# Designing a minibinder against a Fido domain protein

The target was a Fido domain-containing protein, a member of a largely helical family best known for attaching chemical groups such as AMP to other proteins. The binder was an 80-residue minibinder.

Target sequence: MYYLSLNDAIRIHDEMVSSYGGTLGIRDEKLLESAVFRCQASFGGEDLYRDIFEKAAAIFHGIIFDHPFIDGNKRAAVACAIEFLERNAQVFIASNDEVVAFPLWVERNRPEIEEIARWFKRRCRRLTKRRKSEEDSKSD

Starting binder sequence: MTEAERFVEALLALAERYAREADDPLVRKNAKKSIDVIRGIDESQWERYKRLYPGLSPEQVLRIVLRQSIAFNGLADEDR

The predicted pose of the binder on its target:
């Protein structure tokens, strides 16, 4: 499991603003820290967010609703969620319309984390395909 | 020419084609905006793409990168 650091989230945000426009800056560093690390929360030794798609959704949700950056929070939310998933062997593929519409829909409708996770899951394909598992009979 | 420079040239050519020929006017508009973003891609960003997409061909990576850039230009118009 490969998690984003705080510096990763800042770099991703700054790339989005530098590339696509807007004002750099963190509005609230504590809210940013919470949004980035929430996906690692646990209770009783078990993760609150059980799979990579729920973890990506937690990152996305935290940035969207807590607005930790001065500008570019929707872009940062999508980009951080995508990079988290892609560090964990996924490729995210969606149409332009879907990427533009979904953050706006989330802000308006405030869906549960599980619904956000399903949206990401449906748009990801796992990269790795395995090796031959029957190779274990190798007696050489 | 470096591998990154060839990737950027191929990506620019594809973006210019989308800017002129895509049926959807939003895709044409956002592909035009992506041209400036693509010109800023350097060696470190190319190395990152290779780490993120092991086993994909350069053409597959090209299309993923362009599609995401077009989408982020569209999202920037809605982001505050």
């Amino acid at each position: 499991m490969y998690y984003l650091s705080l510096n990763d989230a800042i770099r991703i945000h700054d790339e989005m603003v530098s590339s696509y426009g807007g004002t750099l800056g963190i509005r609230d560093e504590k809210l940013l820290e919470s949004a980035v690390f929430r996906c690692q929360a646990s209770f009783g030794g078990e993760d609150l967010y059980r799979d990579i798609f729920e973890k990506a959704a937690a990152i996305f949700h935290g940035i969207i609703f807590d607005h930790p950056f001065i500008d570019g929070n929707k872009r940062a939310a999508v980009a951080c969620a995508i990079e988290f998933l892609e560090r964990n062997a996924q490729v995210f593929i969606a149409s332009n319309d879907e990427v533009v519409a979904f953050p706006l829909w989330v802000e308006r409708n405030r869906p549960e984390i599980e619904e956000i996770a399903r949206w990401f899951k449906r748009r990801c394909r796992r990269l790795t395909k395995r090796r031959k598992s029957e190779e274990d009979s190798k007696s050489d | 020419m470096t591998e990154a420079e060839r990737f950027v040239e191929a990506l620019l050519a594809l973006a210019e084609r989308y800017a002129r020929e895509a049926d959807d006017p939003l895709v044409r508009k956002n592909a035009k905006k992506s041209i400036d973003v693509i010109r800023g891609i350097d060696e470190s960003q190319w190395e990152r793409y290779k780490r993120l997409y092991p086993g994909l061909s350069p053409e597959q990576v090209l299309r993923i990168v362009l599609r995401q850039s077009i989408a982020f230009n569209g999202l920037a118009d809605e982001d505050r």

The site lay mostly on the target's helices. It included a largely hydrophobic patch (M16, Y20, V78, A79), a basic pair (K74, R75), acidic residues (E15, E83, E86) and a stretch from N96 to L104, with V91 and F92 on a strand alongside. The binder faced it mainly with helix 4.

All structures and outcomes here were computed rather than measured. Each mutant was made from, and compared with, the best design so far, called the template.

## 1. D79E

With D79E on the binder, predicted affinity increased relative to the starting design. In the binder's tail, D79 had formed salt bridges with the target's K74 and R75 and a hydrogen bond to the R75 backbone. Glutamate gave up the K74 salt bridge but added a bond to that residue's backbone, which may have seated the tail better. This mutant became the template.

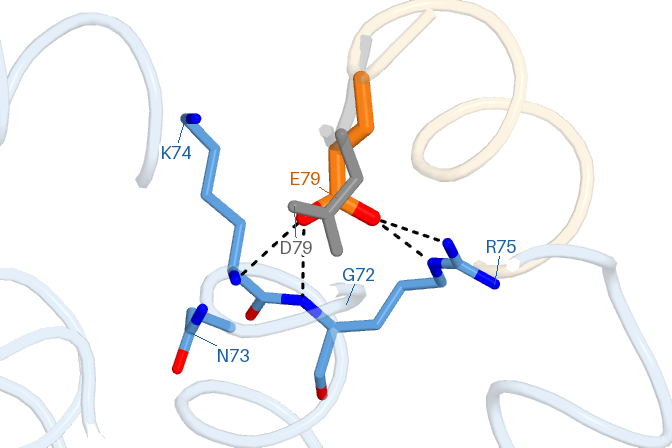
D79E beside the target's G72, N73, K74 and R75, with the old side chain in gray, the new one in orange and target residues in blue. Only one of the repeated predictions is pictured each time, with dashes for its possible hydrogen bonds; the text follows the consensus of the predictions, so the two can differ.

## 2. I64A, Q68E, A71L and G74R

These four substitutions, placed in the template, shifted predicted binding very unfavorably. No reliable binding pose emerged. I64 had rested on the target's V91, Q68 had hydrogen-bonded to its E86, A71 had sat against its N96 and V99, and G74 had grazed its V100. Charge repulsion at 68 and crowding at 71 were both plausible, but neither was isolated.

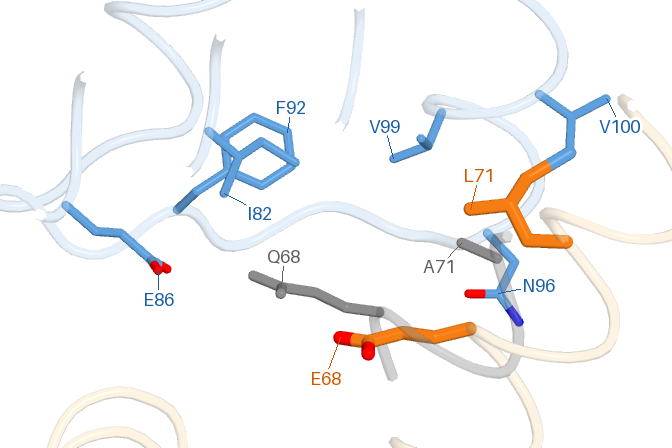
A71L and Q68E near the target's I82, E86, F92, N96, V99 and V100.

## 3. A71G

Introducing A71G into the binder sharply lowered its predicted affinity. Alanine had packed against the target's N96 and V99, with a backbone hydrogen bond to N96, whereas the mutant could not be placed with confidence. Glycine removes a methyl group and tends to loosen helices, and either could have mattered.

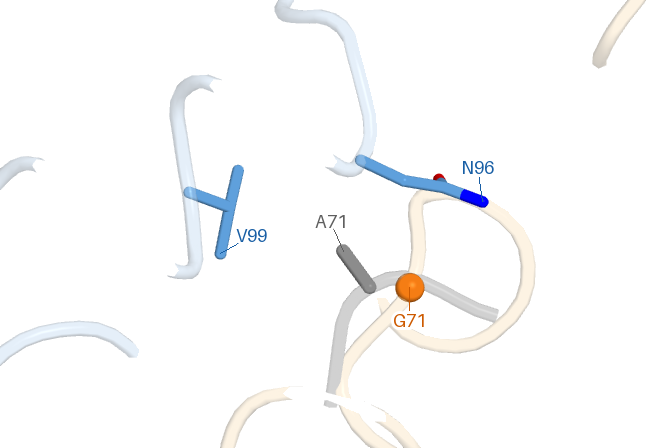
A71G next to the target's N96 and V99.

## 4. V37L, Q45G, S69A and I70N

Predicted affinity after V37L, Q45G, S69A and I70N was greatly reduced, and the docking became uncertain. V37 had leaned on the target's S19 and Y20, S69 had hydrogen-bonded to that tyrosine, I70 had covered the target's N96, and Q45 had only brushed its E15. Alanine lacks serine's hydroxyl and asparagine is far more polar than isoleucine, but no single substitution could be blamed.

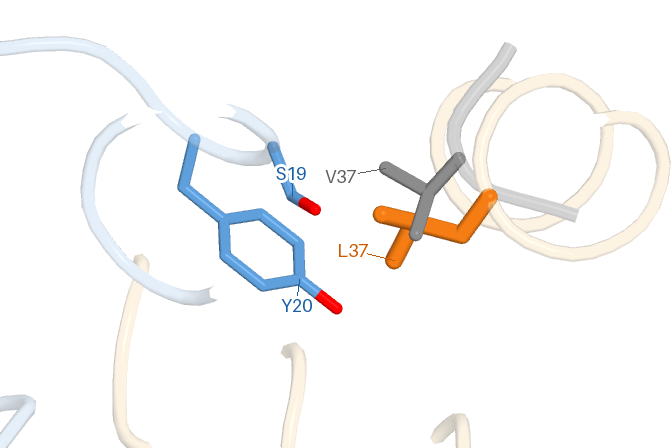
V37L, laid onto the template's pose, beside the target's S19 and Y20.

## 5. Q68R

Binding was modelled for Q68R, which helped. Glutamine had offered a neutral hydrogen bond to the target's E86. Arginine made a salt bridge there, lay against the target's I82 and hydrogen-bonded to its F92 backbone. A long side chain with a positive tip seemed well suited to an acid beside a hydrophobic surface. Q68R joined the template.

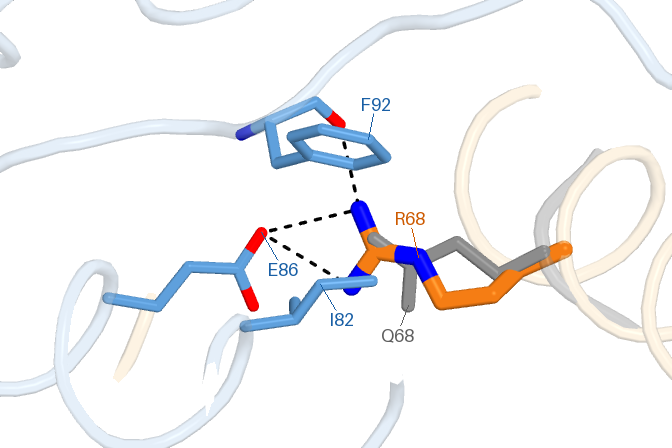
Q68R among the target's I82, E86 and F92.

## 6. Q45R, Y53L, I64W and A76W

With Q45R, Y53L, I64W and A76W on the binder, predicted affinity fell far below the template's. The complex had no dependable arrangement. Y53 had hydrogen-bonded to the target's E86 and, like I64, packed on its V91. A76 had nestled against the target's Y20 and R75, while Q45 hardly reached the target. The lost hydroxyl or either bulky tryptophan might have been responsible.

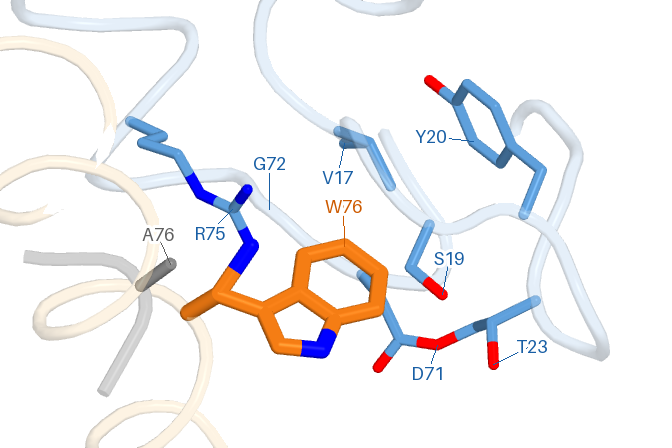
A76W near the target's S19, Y20, D71, G72 and R75.

## 7. L62A

L62A, placed in the template, shifted predicted binding favorably. Neither side chain made lasting contact with the target, and the binder's R48 lost its salt bridge to the target's E15, so the contacts did not explain the gain. L62A was carried forward.

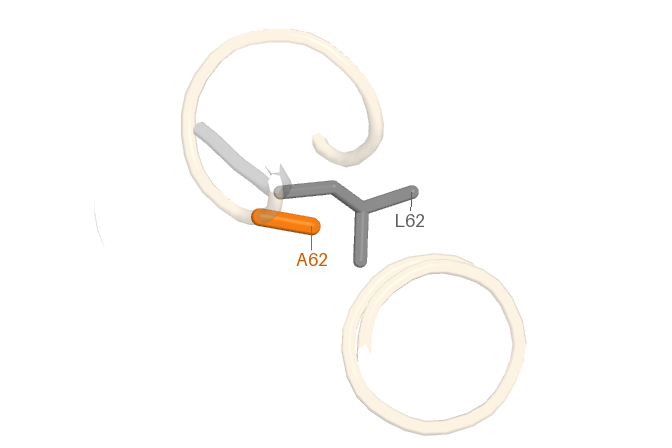
L62A, with no target residue close enough to be drawn.

## 8. A71G

Introducing A71G into the updated template lowered predicted affinity steeply, as before. Alanine had still been packed against the target's N96 and V99, and glycine again left no credible pose. The repeat suggested that this small side chain mattered with either glutamine or arginine at binder position 68.

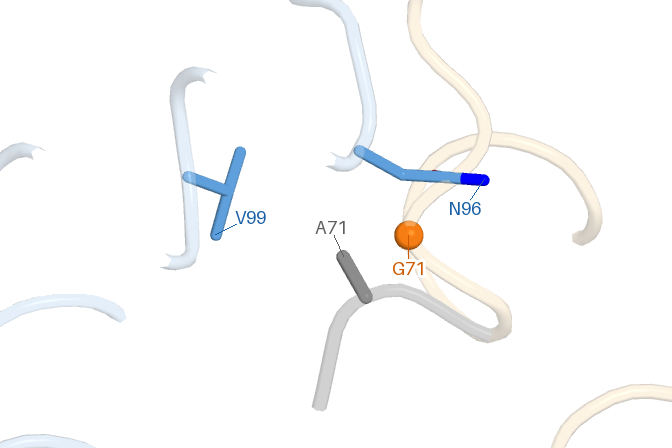
A71G, overlaid on the template's pose, with the target's N96 and V99.

## 9. P58L

Predicted affinity after P58L was essentially unchanged. Neither proline nor leucine steadily touched the target. Elsewhere, the binder's R48 settled against the target's R11 and regained its salt bridge with E15, to no evident benefit. The template kept its proline.

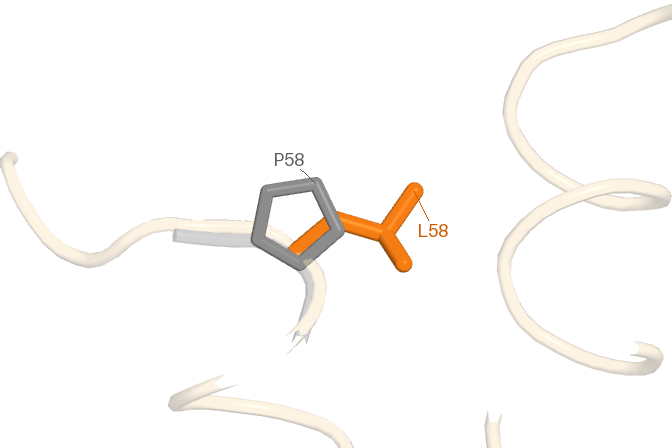
P58L, with no target residue near enough to appear.

## 10. L75E

Binding was modelled for L75E, which hurt it badly. The binder's leucine had lain among the target's K74, R75, V100 and P103, but the mutant found no convincing position. Despite the basic neighbors, this spot probably called for a hydrophobic group against their carbon chains and the adjoining valine and proline.

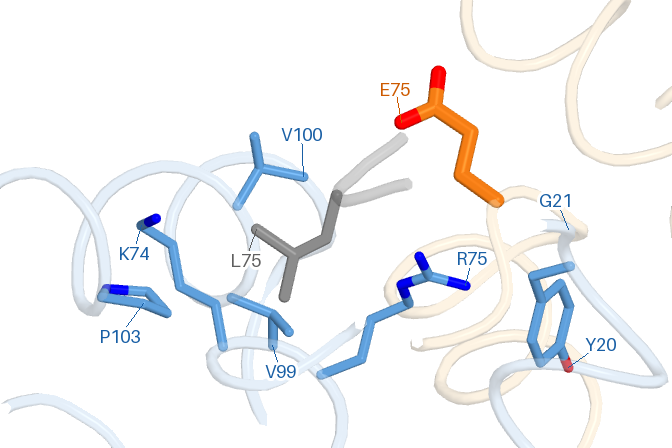
L75E, superimposed on the template's pose, near the target's K74, R75, V100 and P103.

## 11. L75I

With L75I on the binder, predicted affinity roughly matched the template's. Isoleucine kept the target's R75 and V100, trading K74 and P103 for V99. The binder's E79 lost some packing and came near the target's like-charged D71. The site apparently tolerated another hydrophobic shape, but leucine stayed.

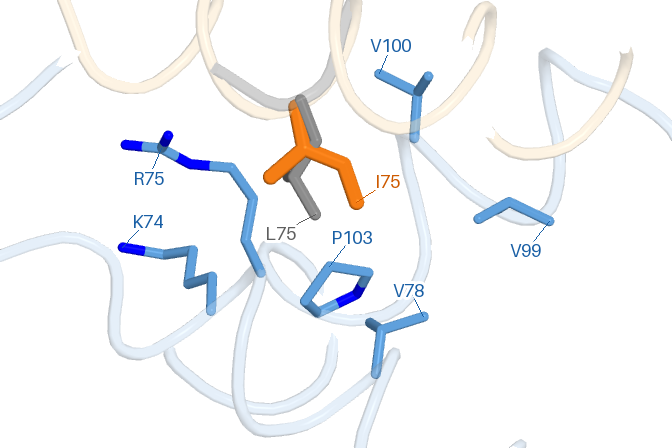
L75I surrounded by the target's K74, R75, V99, V100 and P103.

## 12. G74W

G74W, placed in the template, left predicted binding about where it was. Glycine had scarcely reached the target's V100, whereas tryptophan covered both N96 and V100, and the binder's R67 gained a backbone hydrogen bond to N96. However, the binder's R68 and E79 slipped off the target's I82 and G72, respectively, perhaps cancelling those gains. The substitution was not kept.

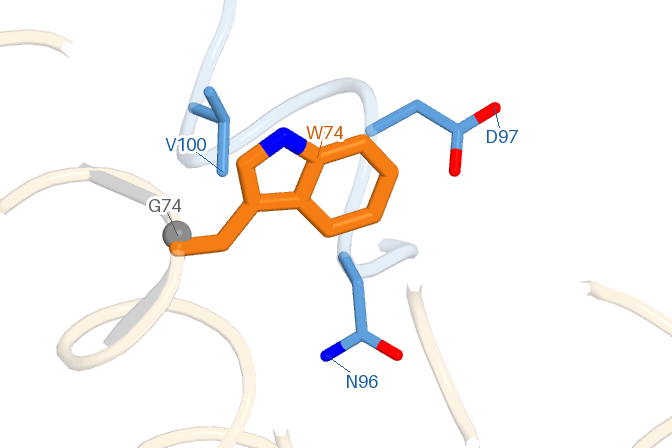
G74W beside the target's N96, D97 and V100.

## 13. R68Y, F72Y, L75G and E79Q

Introducing R68Y, F72Y, L75G and E79Q into the binder lowered its predicted affinity drastically, leaving no trustworthy pose. They removed the charges that paired with the target's E86 and R75 and stripped away the leucine. They also added a hydroxyl to F72, which had sat among the target's M16, Y20, V78 and A79. Any of these could have contributed.

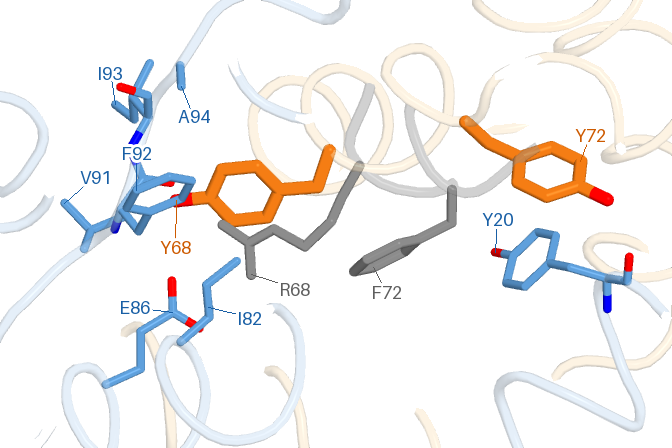
R68Y and F72Y, laid onto the template's pose, near the target's Y20, I82, E86, V91 and F92.

## 14. R68D

Predicted affinity after R68D was much reduced. Aspartate lost arginine's contacts with the target's I82 and F92 and put a negative charge beside its E86. The binder's R67 took over bonding to the F92 backbone, but that did not rescue the mutant. Arginine's edge over both glutamine and aspartate suggested that charge and reach counted here.

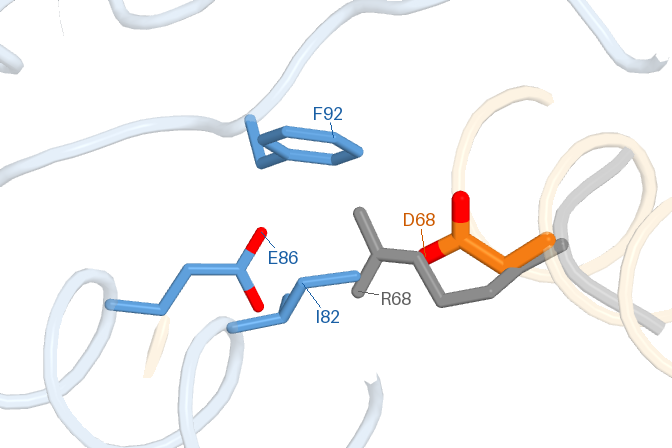
R68D facing the target's I82, E86 and F92.

## 15. S69V

Binding was modelled for S69V, which hurt it severely. Valine still touched the target's Y20 but could not make serine's hydrogen bond to it, and the binder's L52 lost contact with the target's R87. The missing hydroxyl was a likely cause, although valine's branched shape may also have fitted poorly.

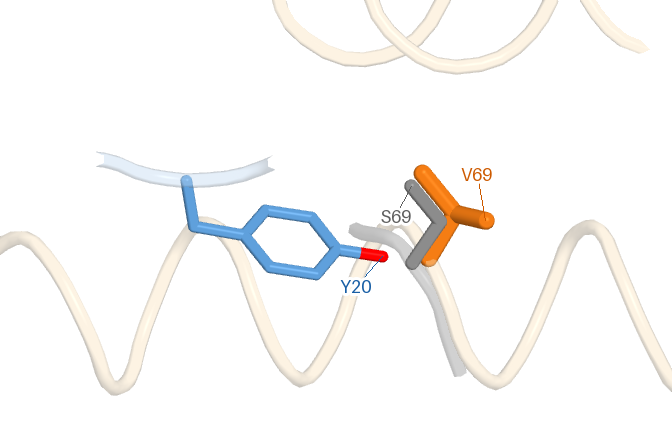
S69V against the target's Y20.

## 16. L52K, Y53I, P54L and R80S

With L52K, Y53I, P54L and R80S on the binder, predicted affinity decreased relative to the template. K52 exchanged leucine's packing on the target's E86 and R87 for a salt bridge with E83, which the binder's R48 lost. I53 kept the target's V91 but not the hydrogen bond to E86. L54 only skimmed the target's L127, where proline had packed, and position 80 had little contact either way. Together, the changes seemed to loosen this edge of the interface.

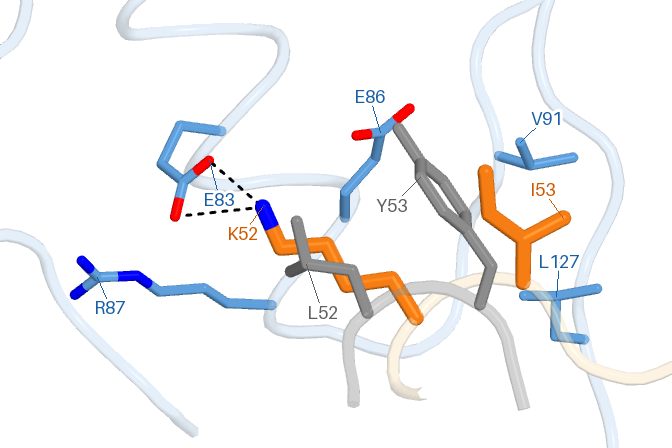
Y53I and L52K near the target's E83, E86, R87, V91 and L127.

## 17. V8I, L11G, E78L and E79D

These four substitutions, placed in the template, shifted predicted binding favorably. Binder positions 8 and 11 had no sustained target contact before or after. L78 met the target's L104 as glutamate had, plausibly a better hydrophobic match. The restored D79 kept the salt bridge to the target's R75 and hydrogen-bonded to the backbones of both K74 and R75. The binder's R48 also switched from the target's E83 to E15. No substitution could be credited alone, and all four were kept.

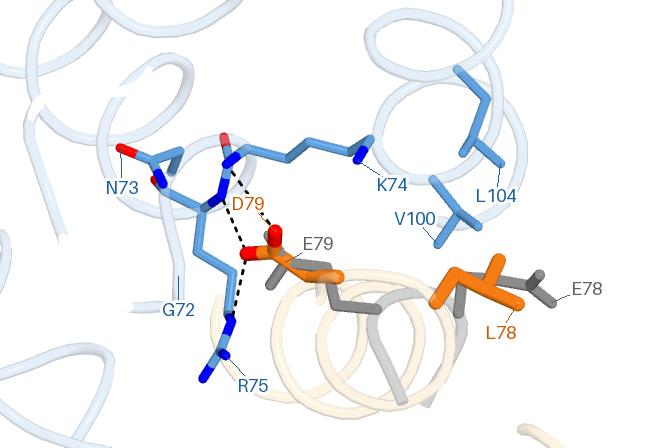
E79D and E78L near the target's G72, K74, R75, V100 and L104.

## The best design

Mutant 17 was the best overall, with a confidently modelled interface and far better predicted binding than the starting design. It carried V8I, L11G, L62A, Q68R and E78L, with position 79 back at aspartate.

Final binder sequence: MTEAERFIEAGLALAERYAREADDPLVRKNAKKSIDVIRGIDESQWERYKRLYPGLSPEQVARIVLRRSIAFNGLADLDR

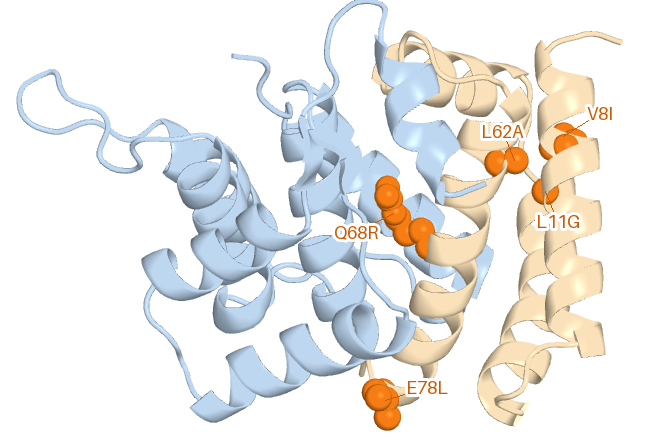
The final complex, with the target in pale blue, the binder in pale orange and side chains that differ from the start as orange spheres.

## What this target wants from a binder

The predictions favored an interface built around binder helix 4. That meant arginine at 68 to pair with the target's E86, serine at 69 to hydrogen-bond to its Y20, alanine at 71 against its N96 and V99, and leucine or isoleucine at 75 beside its R75 and V100. Either acid served at 79, facing the target's K74 and R75.

The best model also had F72 in the target's hydrophobic patch, A76 against its Y20, L78 on its L104, and L52, Y53 and P54 along the edge by its E86 and L127. None of these positions was varied alone, so their needs were less certain.

The predictions argued against aspartate at binder position 68, valine at 69, glycine at 71 and glutamate at 75. Extra bulk at 74 brought more contact but no expected gain.